# Fitting a nanobody to the beta sheet of RaiA

The site on the ribosome-associated translation inhibitor RaiA, from the Bacteroidota/Chlorobiota group, posed a problem of mixed chemistry. Its beta strands exposed leucines and isoleucines among lysines and acidic residues. A binder had to cover nonpolar surface while leaving the neighbouring charges with either water or a polar partner.

The target sequence, possibly a single domain of the protein: MKITITSRHFKAHETLTAEIESKLNDLSKYNEEILHADVILSYEKPTHSIKISEILVKLKDKLLTAKESDDDFSKSFDKALSKIENQLLKHKDKINSRKHEAQRSSN

The starting nanobody (VHH): QLQLVESGGGLVQAGGSMRLSCAASGSISDYYMGWHRQAPGKQRELVAAIDGGSTQYDDSVKGRFTISRDNTKNTVYLQMNSLKVEDTAVYYCARYDWSDDRLERYWGQGTQVTVSS

Folding the sequences together gives this model.
Amino acid sequence: MKITITSRHFKAHETLTAEIESKLNDLSKYNEEILHADVILSYEKPTHSIKISEILVKLKDKLLTAKESDDDFSKSFDKALSKIENQLLKHKDKINSRKHEAQRSSN
Amino acid sequence: QLQLVESGGGLVQAGGSMRLSCAASGSISDYYMGWHRQAPGKQRELVAAIDGGSTQYDDSVKGRFTISRDNTKNTVYLQMNSLKVEDTAVYYCARYDWSDDRLERYWGQGTQVTVSS
């Protein structure tokens, strides 16, 4: 899985980027082949008090996206990541259902 | 350099249909193409996407919207049926380019879709 973290018009602290990379690597627990995980960190103009995390996860056959905001990047990232995890679970369940149907048809 | 131009938006009554087009100045055949929308006061969100023969849809539009493309015309379409007031937004076409460095997204200017009750 290739991981890219982009901070628009600022430099994210290394502790934040390390946290993000660690949590993205944990997505392997869903047994999905993730080609790319892209995180885009930004502020909502003009106040900079609203911190936006966008996550894009490219699978072989699908793009999963989530975009969340909060007063802290760790919080906005965790909210977006939770939505990505739910989409991974939903995608895994869809694939498993197709496998079960195919096995029954061959029997 | 790459230009994406959306067209086909306008005013339509709830329950109606509308077709959006996105003309690209370059090839789209090897790229993930998407339609996004941004309602007033909301953030831009992915509505539909197409990559090769595979399509995906947001749950709010499944069964009502259909994405398609014509690679020979470098054009992506969004057929919108059974339109609801909640579908009112600016609709943007996007081309996704995953290079070795990072994701680049190329956007069109948007086309307004207004659904009246």
């Amino acid at each position: 899985m290739k991981i890219t973290i982009t901070s628009r018009h600022f430099k994210a602290h290394e502790t934040l980027t390390a946290e993000i990379e660690s949590k993205l690597n944990d997505l392997s627990k869903y047994n999905e082949e993730i080609l790319h995980a892209d995180v885009i960190l930004s502020y909502e103009k003009p106040t900079h008090s609203i911190k936006i995390s966008e996550i894009l996860v490219k699978l072989k056959d699908k793009l999963l996206t989530a975009k969340e905001s909060d007063d802290d990047f760790s919080k906005s990232f965790d909210k977006a990541l939770s939505k990505i995890e739910n989409q991974l679970l939903k995608h895994k369940d869809k694939i498993n259902s197709r496998k079960h149907e195919a096995q029954r048809s061959s029997n | 350099q790459l230009q994406l131009v959306e067209s086909g938006g306008g005013l339509v009554q709830a329950g109606g249909s509308m077709r959006l087009s996105c003309a690209a100045s370059g090839s789209i055949s090897d790229y993930y193409m998407g339609w996004h929308r941004q309602a007033p006061g909301k953030q831009r969100e992915l509505v539909a996407a197409i990559d090769g023969g595979s399509t995906q849809y947001d749950d709010s539009v499944k069964g009502r919207f259909t994405i398609s493309r014509d690679n020979t015309k470098n054009t992506v379409y969004l057929q919108m049926n059974s339109l609801k007031v909640e579908d009112t937004a600016v609709y943007y076409c996007a081309r996704y380019d995953w290079s070795d460095d990072r994701l680049e997204r190329y956007w069109g200017q948007g086309t307004q879709v207004t659904v009246s009750s």

All structures and binding effects described here were predicted by computation, and none was measured at the bench. Residues are numbered sequentially along each chain, not by an antibody scheme. Every mutation was made in the nanobody, and each variant was built from and compared with the parent, the best design up to that point.

## CDR3 and the target's strands

The first variant had tyrosine in place of Asp100 and histidine in place of Leu103, both in CDR3. Asp100 had no stable partner, while Leu103 rested against target Asp38 and Leu56. The variant ranked far worse, and no reliable binding pose emerged. A polar ring may have been a poor replacement for leucine against target Leu56, though the tyrosine could also have contributed.

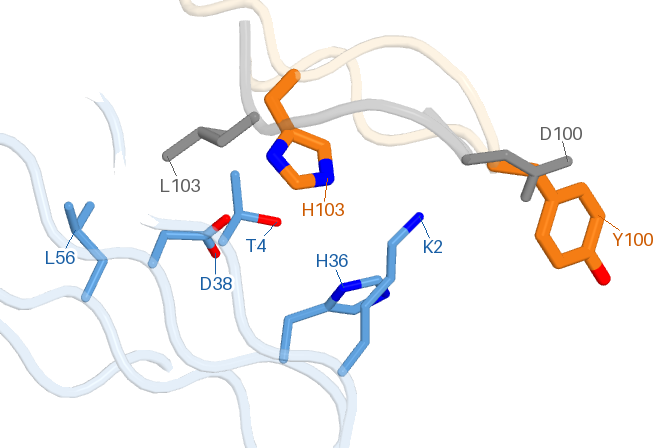
Histidine in place of Leu103 and tyrosine in place of Asp100, laid onto the parent's pose, with old side chains gray, new ones orange and target residues, including Asp38 and Leu56, blue. Throughout, dashed lines are the polar contacts of just the one model drawn; a bond that most other predictions lack is treated as absent in the text.

Next came arginine in place of Asp100 and glycine in place of Arg102. The aspartate lacked a lasting contact, and Arg102 only grazed target Thr4. Computed binding went up, and this variant became the parent. Binder Arg100 and its neighbour Ser99 gained backbone hydrogen bonds to target Lys2, while Gly102 lightly brushed target Lys2, Thr4 and Asp38. Glycine's flexibility may have let the loop settle against the strand, but neither mutation was tested alone.

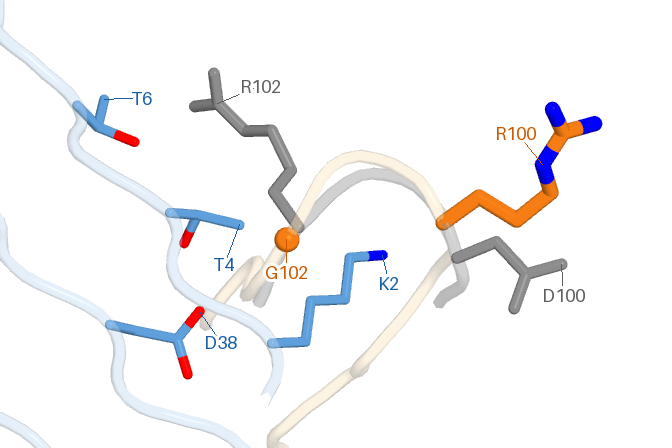
Glycine in place of Arg102 and arginine in place of Asp100, with target Lys2, Thr4, Thr6 and Asp38.

## CDR2 and the flanks of CDR3

Serine in place of Gln56, in CDR2, was paired with arginine back in place of Gly102. Gln56 had leaned on target Lys62 and hydrogen-bonded to the backbone of target Leu63, while Gly102 had made only its glancing contacts. The result was a large predicted loss, with no dependable pose. Serine was perhaps too short to reach that backbone, and the restored arginine may have disturbed the loop's new fit.

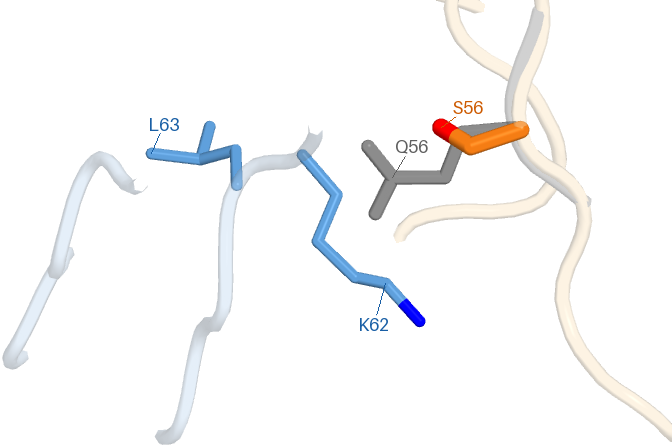
Serine in place of Gln56, overlaid on the parent's pose beside target Lys62 and Leu63.

At the two ends of CDR3, a variant carried tryptophan in place of Tyr96 and lysine in place of Arg105. Tyr96 had touched target Leu63, and Arg105 had formed a salt bridge with target Glu54, close to the like charge of target Arg8. Computed binding went down sharply, leaving the docking uncertain. The larger ring may not have fitted, or lysine may have kept the charge without reproducing arginine's broad hydrogen-bonding geometry.

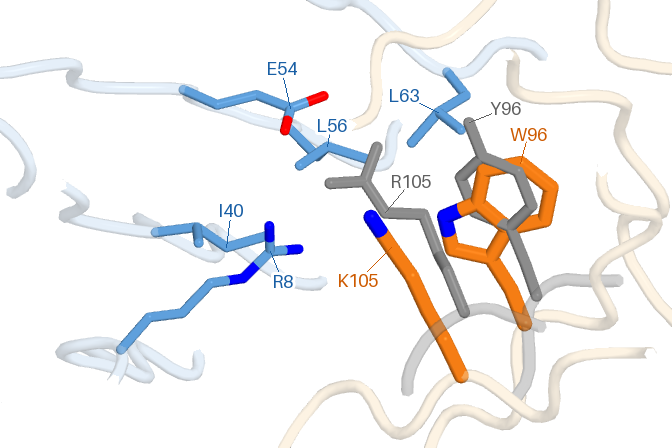
Lysine in place of Arg105 and tryptophan in place of Tyr96, with target Arg8, Glu54, Leu56 and Leu63.

Leucine in place of Gln56 came with tryptophan in place of Arg100. The glutamine had contacted target Lys62 and bonded to the Leu63 backbone, and Arg100 had made a backbone hydrogen bond to target Lys2. Together they were expected to reduce affinity greatly, and the nanobody could not be placed with confidence. Leucine's side chain cannot form hydrogen bonds, a plausible cause, although a bulky indole could also have displaced CDR3.

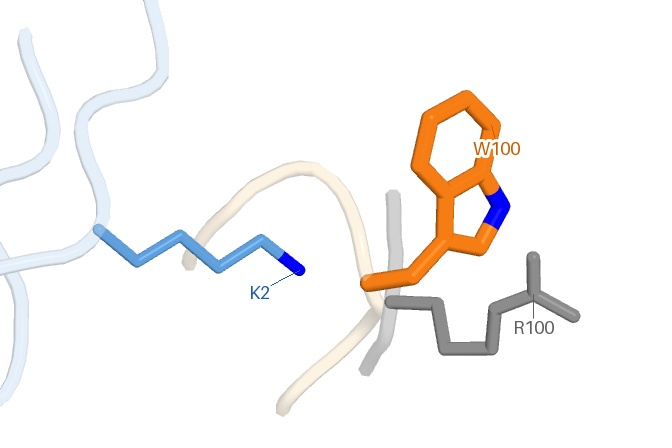
Tryptophan in place of Arg100, laid onto the parent's pose near target Lys2.

Another variant put tyrosine in place of Arg100 and tryptophan in place of Arg105, the respective partners of target Lys2 and Glu54. It ranked far worse and gave no trustworthy complex. Tryptophan could not supply a salt bridge to the glutamate, which offered the simplest explanation without clearing the tyrosine.

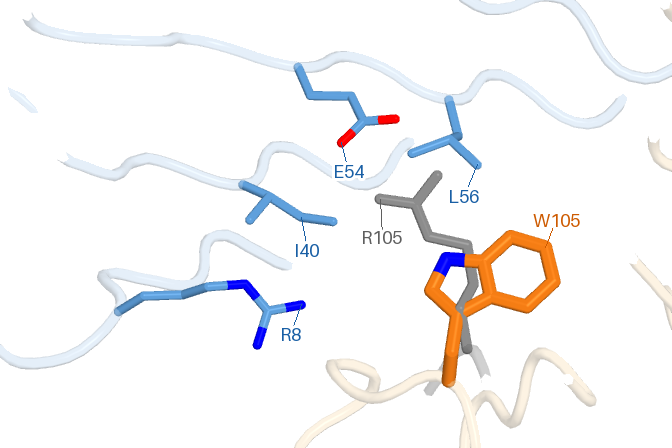
Tryptophan in place of Arg105, with target Arg8, Ile40, Glu54 and Leu56.

## The aromatic residues around target Leu63

Tyrosine in place of Trp98 was combined with leucine in place of Gly102. Trp98, in CDR3, had lain against target His36, Lys58 and Leu63 and hydrogen-bonded to target Asp38, while Gly102 had skimmed target Lys2, Thr4 and Asp38. The pair was expected to hurt badly, and no clear pose remained. Tyrosine has a smaller ring system and holds its donor in a different place, so it may have failed to cover the patch and reach the aspartate at once. The leucine's share was unknown.

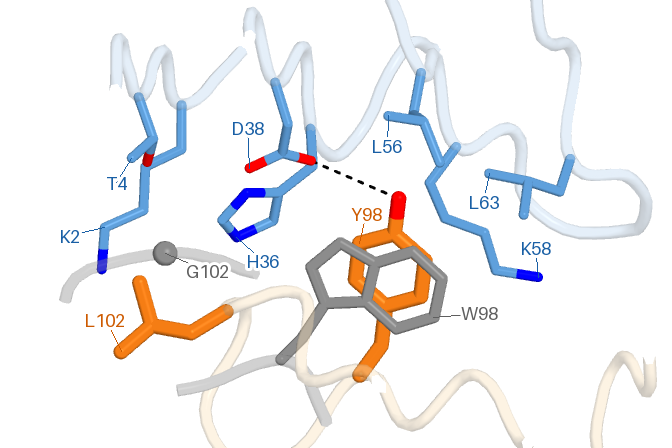
Tyrosine in place of Trp98 and leucine in place of Gly102, with target Thr4, His36, Asp38, Lys58 and Leu63.

In CDR1, tryptophan in place of Tyr32 was tried alone. The tyrosine had sat against target Lys58 and Leu63. This was a predicted gain, and the mutation was carried forward. Trp32 lay across target Asp61, Lys62 and Leu63. Elsewhere, binder framework Arg44 gained a backbone hydrogen bond to target Lys67, and binder Asp51 lost a salt bridge with target Lys58. The broader ring probably covered this target loop better, and the new contacts apparently outweighed the lost ion pair.

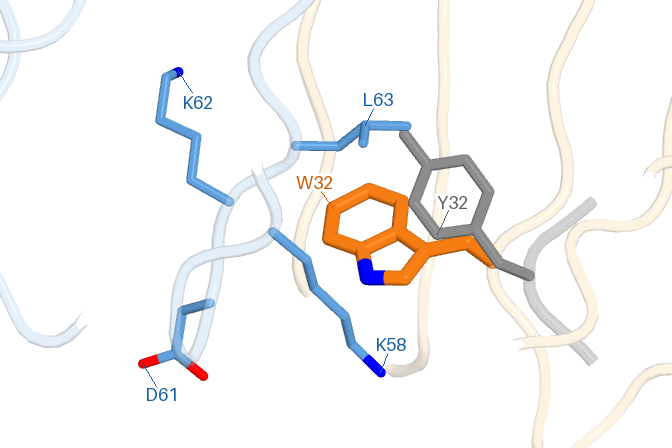
Tryptophan in place of Tyr32, with target Lys58, Asp61, Lys62 and Leu63.

The new parent received phenylalanine in place of Tyr96 and lysine in place of Trp98. Tyr96 had contacted target Leu56 and Leu63, and Trp98 had kept its hold on target His36, Asp38, Lys58 and Leu63. Computed binding fell steeply, without a credible pose. Lysine would have replaced a flat surface with a positive charge near target Lys58, making it the likelier cause, though this variant could not separate the mutations.

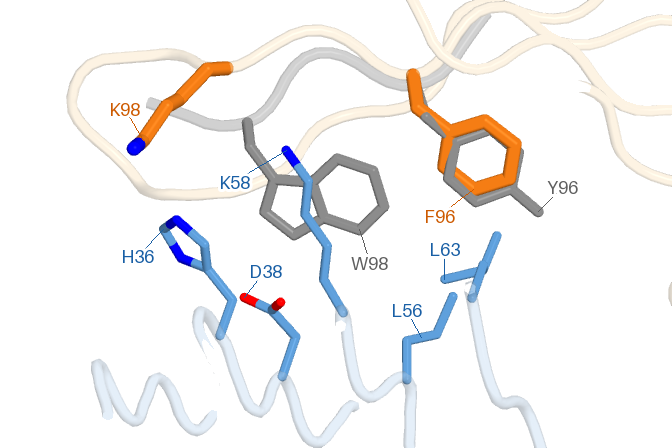
Lysine in place of Trp98 and phenylalanine in place of Tyr96, overlaid on the parent's pose with target Asp38, Leu56, Lys58 and Leu63.

Leucine in place of Trp98 changed only the residue that covered target His36, Lys58 and Leu63 and bonded to target Asp38. A large predicted loss followed, and the binding mode became uncertain. Nonpolar character alone seemed insufficient, since leucine lacks both the wide face of the indole and its NH donor.

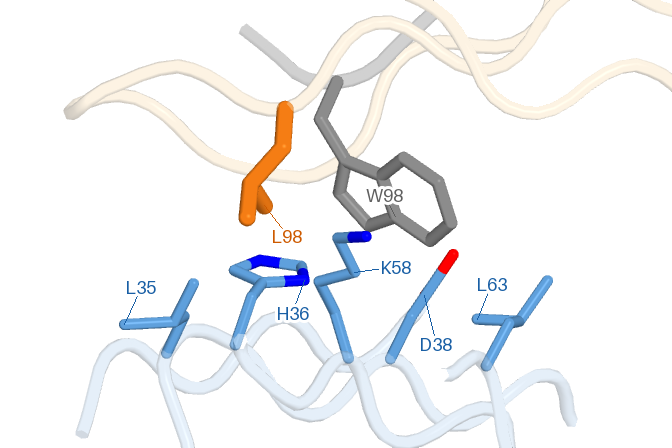
Leucine in place of Trp98, with target Leu35, His36, Asp38, Lys58 and Leu63.

Histidine in place of Trp98, also a single mutation, involved the same target contacts. It too ranked far worse, with no well-defined complex. Histidine is aromatic and can donate a hydrogen bond, but was probably too small to span the patch. Taken together, the substitutions suggested that this position depended on the size and shape of the whole indole.

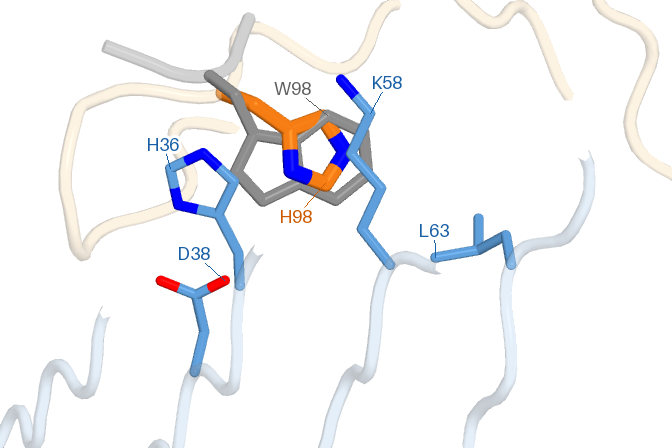
Histidine in place of Trp98, laid onto the parent's pose with target His36, Asp38, Lys58 and Leu63.

## Polar contacts across the sheet

Within CDR3, asparagine in place of Asp101 accompanied aspartate in place of Gly102. Both old residues had made faint contact with target Thr4, and the glycine also with target Asp38. The combination was expected to reduce affinity severely and yielded no reliable pose. Moving the negative charge along the loop may have brought it too near target Asp38, or losing glycine may have restricted the turn.

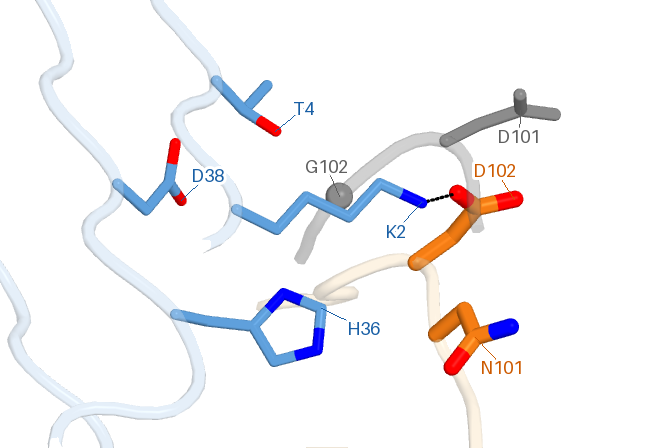
Aspartate in place of Gly102 and asparagine in place of Asp101, with target Lys2, Thr4, His36 and Asp38.

Leucine in place of Gln56 appeared again, now with leucine in place of Arg100. In this parent, Gln56 touched target Leu63 and bonded to its backbone, while Arg100 kept its backbone bond to target Lys2. Computed binding dropped a long way, and the docking was unresolved. Similar results with different companions pointed toward the missing glutamine amide, although both companions had made position 100 hydrophobic.

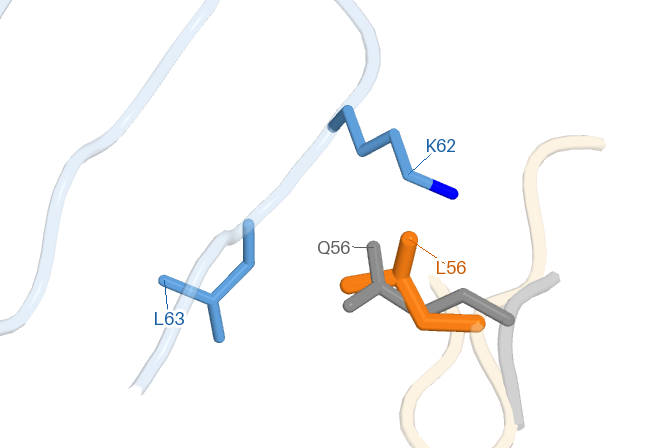
Leucine in place of Gln56, overlaid on the parent's pose near target Lys62 and Leu63.

A further variant had arginine in place of Leu103 and lysine in place of Arg105. Leu103 had nestled against target Asp38 and Leu56, with a backbone hydrogen bond to the aspartate, and Arg105 had paired with target Glu54. The predicted loss was large, and no convincing arrangement was found. Arginine might in principle have attracted target Asp38, but nonpolar contact with target Leu56 may have mattered more. The lysine was an equally possible cause.

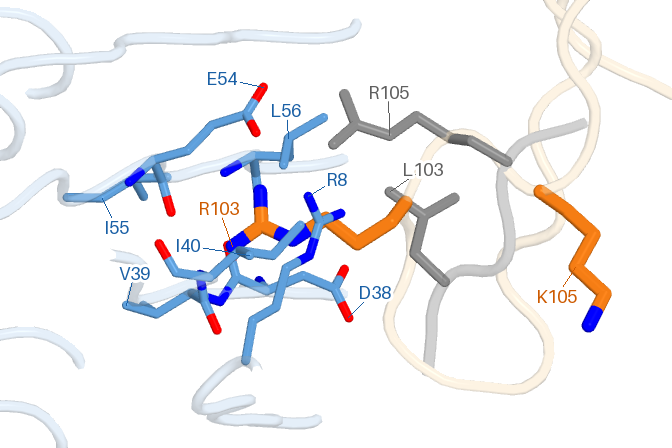
Arginine in place of Leu103 and lysine in place of Arg105, laid onto the parent's pose with target Arg8, Asp38, Glu54 and Leu56.

Phenylalanine in place of Gln56 was then joined to lysine in place of Arg105. The old residues had engaged the backbone of target Leu63 and the carboxylate of target Glu54, respectively. This variant ranked far below the parent and lacked a settled pose. A phenyl ring could not replace the glutamine's hydrogen bond, and the salt bridge may have suffered as well.

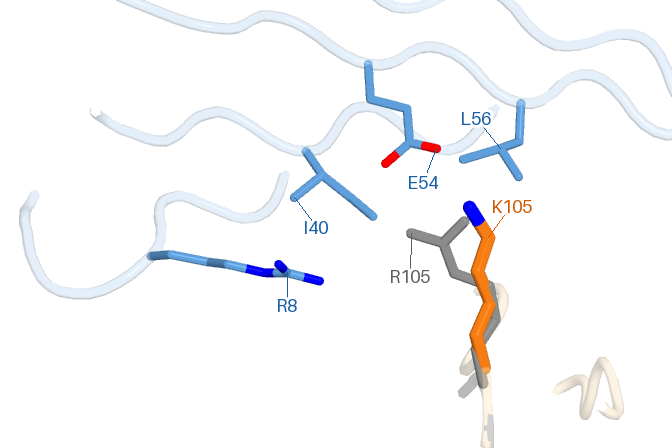
Lysine in place of Arg105, overlaid on the parent's pose with target Arg8, Ile40, Glu54 and Leu56.

## CDR3 around target Leu56

One variant combined leucine in place of Tyr96 with leucine in place of Gly102. The tyrosine had covered target Leu56 and Leu63, and the glycine had just reached target Thr4 and Asp38. The mutations were expected to hurt greatly, with no pose firm enough to interpret. Position 96 may have needed a flat ring, or the leucine at 102 may have constrained the loop.

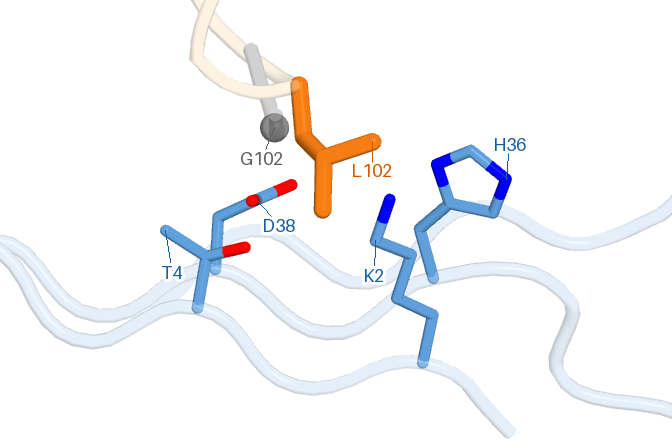
Leucine in place of Gly102, with target Lys2, Thr4, His36 and Asp38.

Phenylalanine in place of Tyr96 was next paired with arginine in place of Glu104. Tyr96 had rested on target Leu56 and Leu63, whereas Glu104 had no persistent partner. The variant ranked better and became the parent. Phe96 contacted the same leucines, and Arg104 likewise found no steady partner, so the contacts did not explain the gain. A less polar ring or the change in loop charge might have helped. The tolerance of phenylalanine here also suggested that binder Lys98 had caused the loss in their earlier pairing.

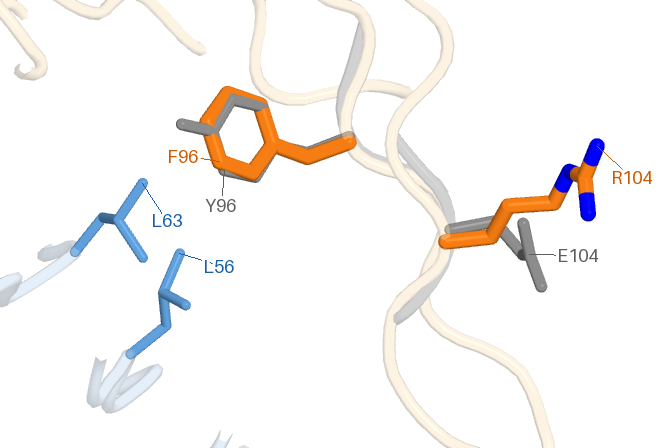
Phenylalanine in place of Tyr96 and arginine in place of Glu104, with target Leu56 and Leu63.

That parent was given tyrosine in place of Leu103 and lysine in place of Arg105. Leu103 had touched target Asp38 and Leu56 and made its backbone bond to the aspartate, while Arg105 had bridged to target Glu54. Computed binding went far down, and the complex could not be modelled reliably. Tyrosine may have been too bulky for the leucine's space, though every variant containing Lys105 had fared similarly.

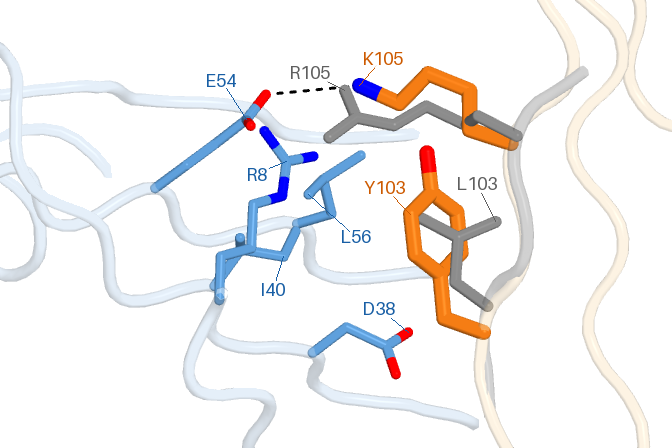
Tyrosine in place of Leu103 and lysine in place of Arg105, with target Arg8, Asp38, Ile40, Glu54 and Leu56.

## The whole interface

The best design overall carried tryptophan in place of Tyr32, phenylalanine in place of Tyr96, arginine in place of Asp100, glycine in place of Arg102 and arginine in place of Glu104. It ranked far better than the starting nanobody, and its interface was predicted with moderate confidence.

Its sequence: QLQLVESGGGLVQAGGSMRLSCAASGSISDYWMGWHRQAPGKQRELVAAIDGGSTQYDDSVKGRFTISRDNTKNTVYLQMNSLKVEDTAVYYCARFDWSRDGLRRYWGQGTQVTVSS

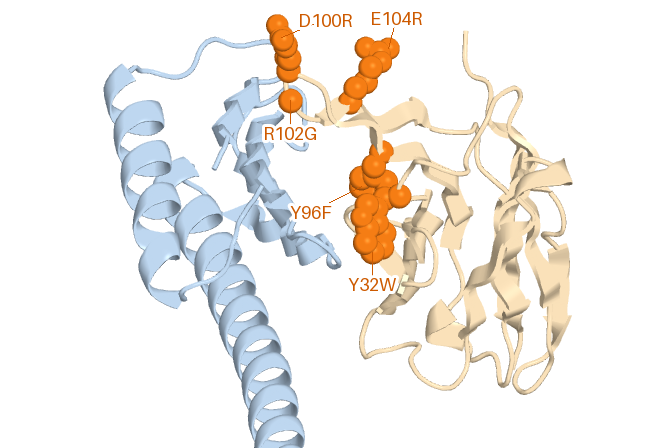
The whole final complex, with the target pale blue, the binder pale orange and the side chains that differ from the start as orange spheres.

The predictions favored aromatic cover around target Leu63, supplied by binder Trp32, Phe96 and Trp98. Single mutations gave the clearest evidence: tryptophan ranked above tyrosine at 32, and far above leucine or histidine at 98, where the indole also bonded to target Asp38. Along CDR3, Arg100 and Gly102 were favored as a pair, with backbone bonding to target Lys2. Phe96 and Arg104 also earned their predicted gain only as a pair.

Around that core, the favored designs kept a glutamine at binder position 56 to reach the backbone of target Leu63, a leucine at 103 against target Leu56, and an arginine at 105 for target Glu54. These preferences were less certain, because those positions were only ever changed alongside another. Binder framework Gln43 and Arg44 added contacts at target Lys67 but were never varied.

The predictions argued against replacing binder Trp98 and, more tentatively, against giving position 102 a side chain again or altering 56, 103 or 105, even by swapping arginine for lysine. They favored a binder that laid broad rings over the target's exposed leucines while keeping polar partners for its backbone and acidic side chains.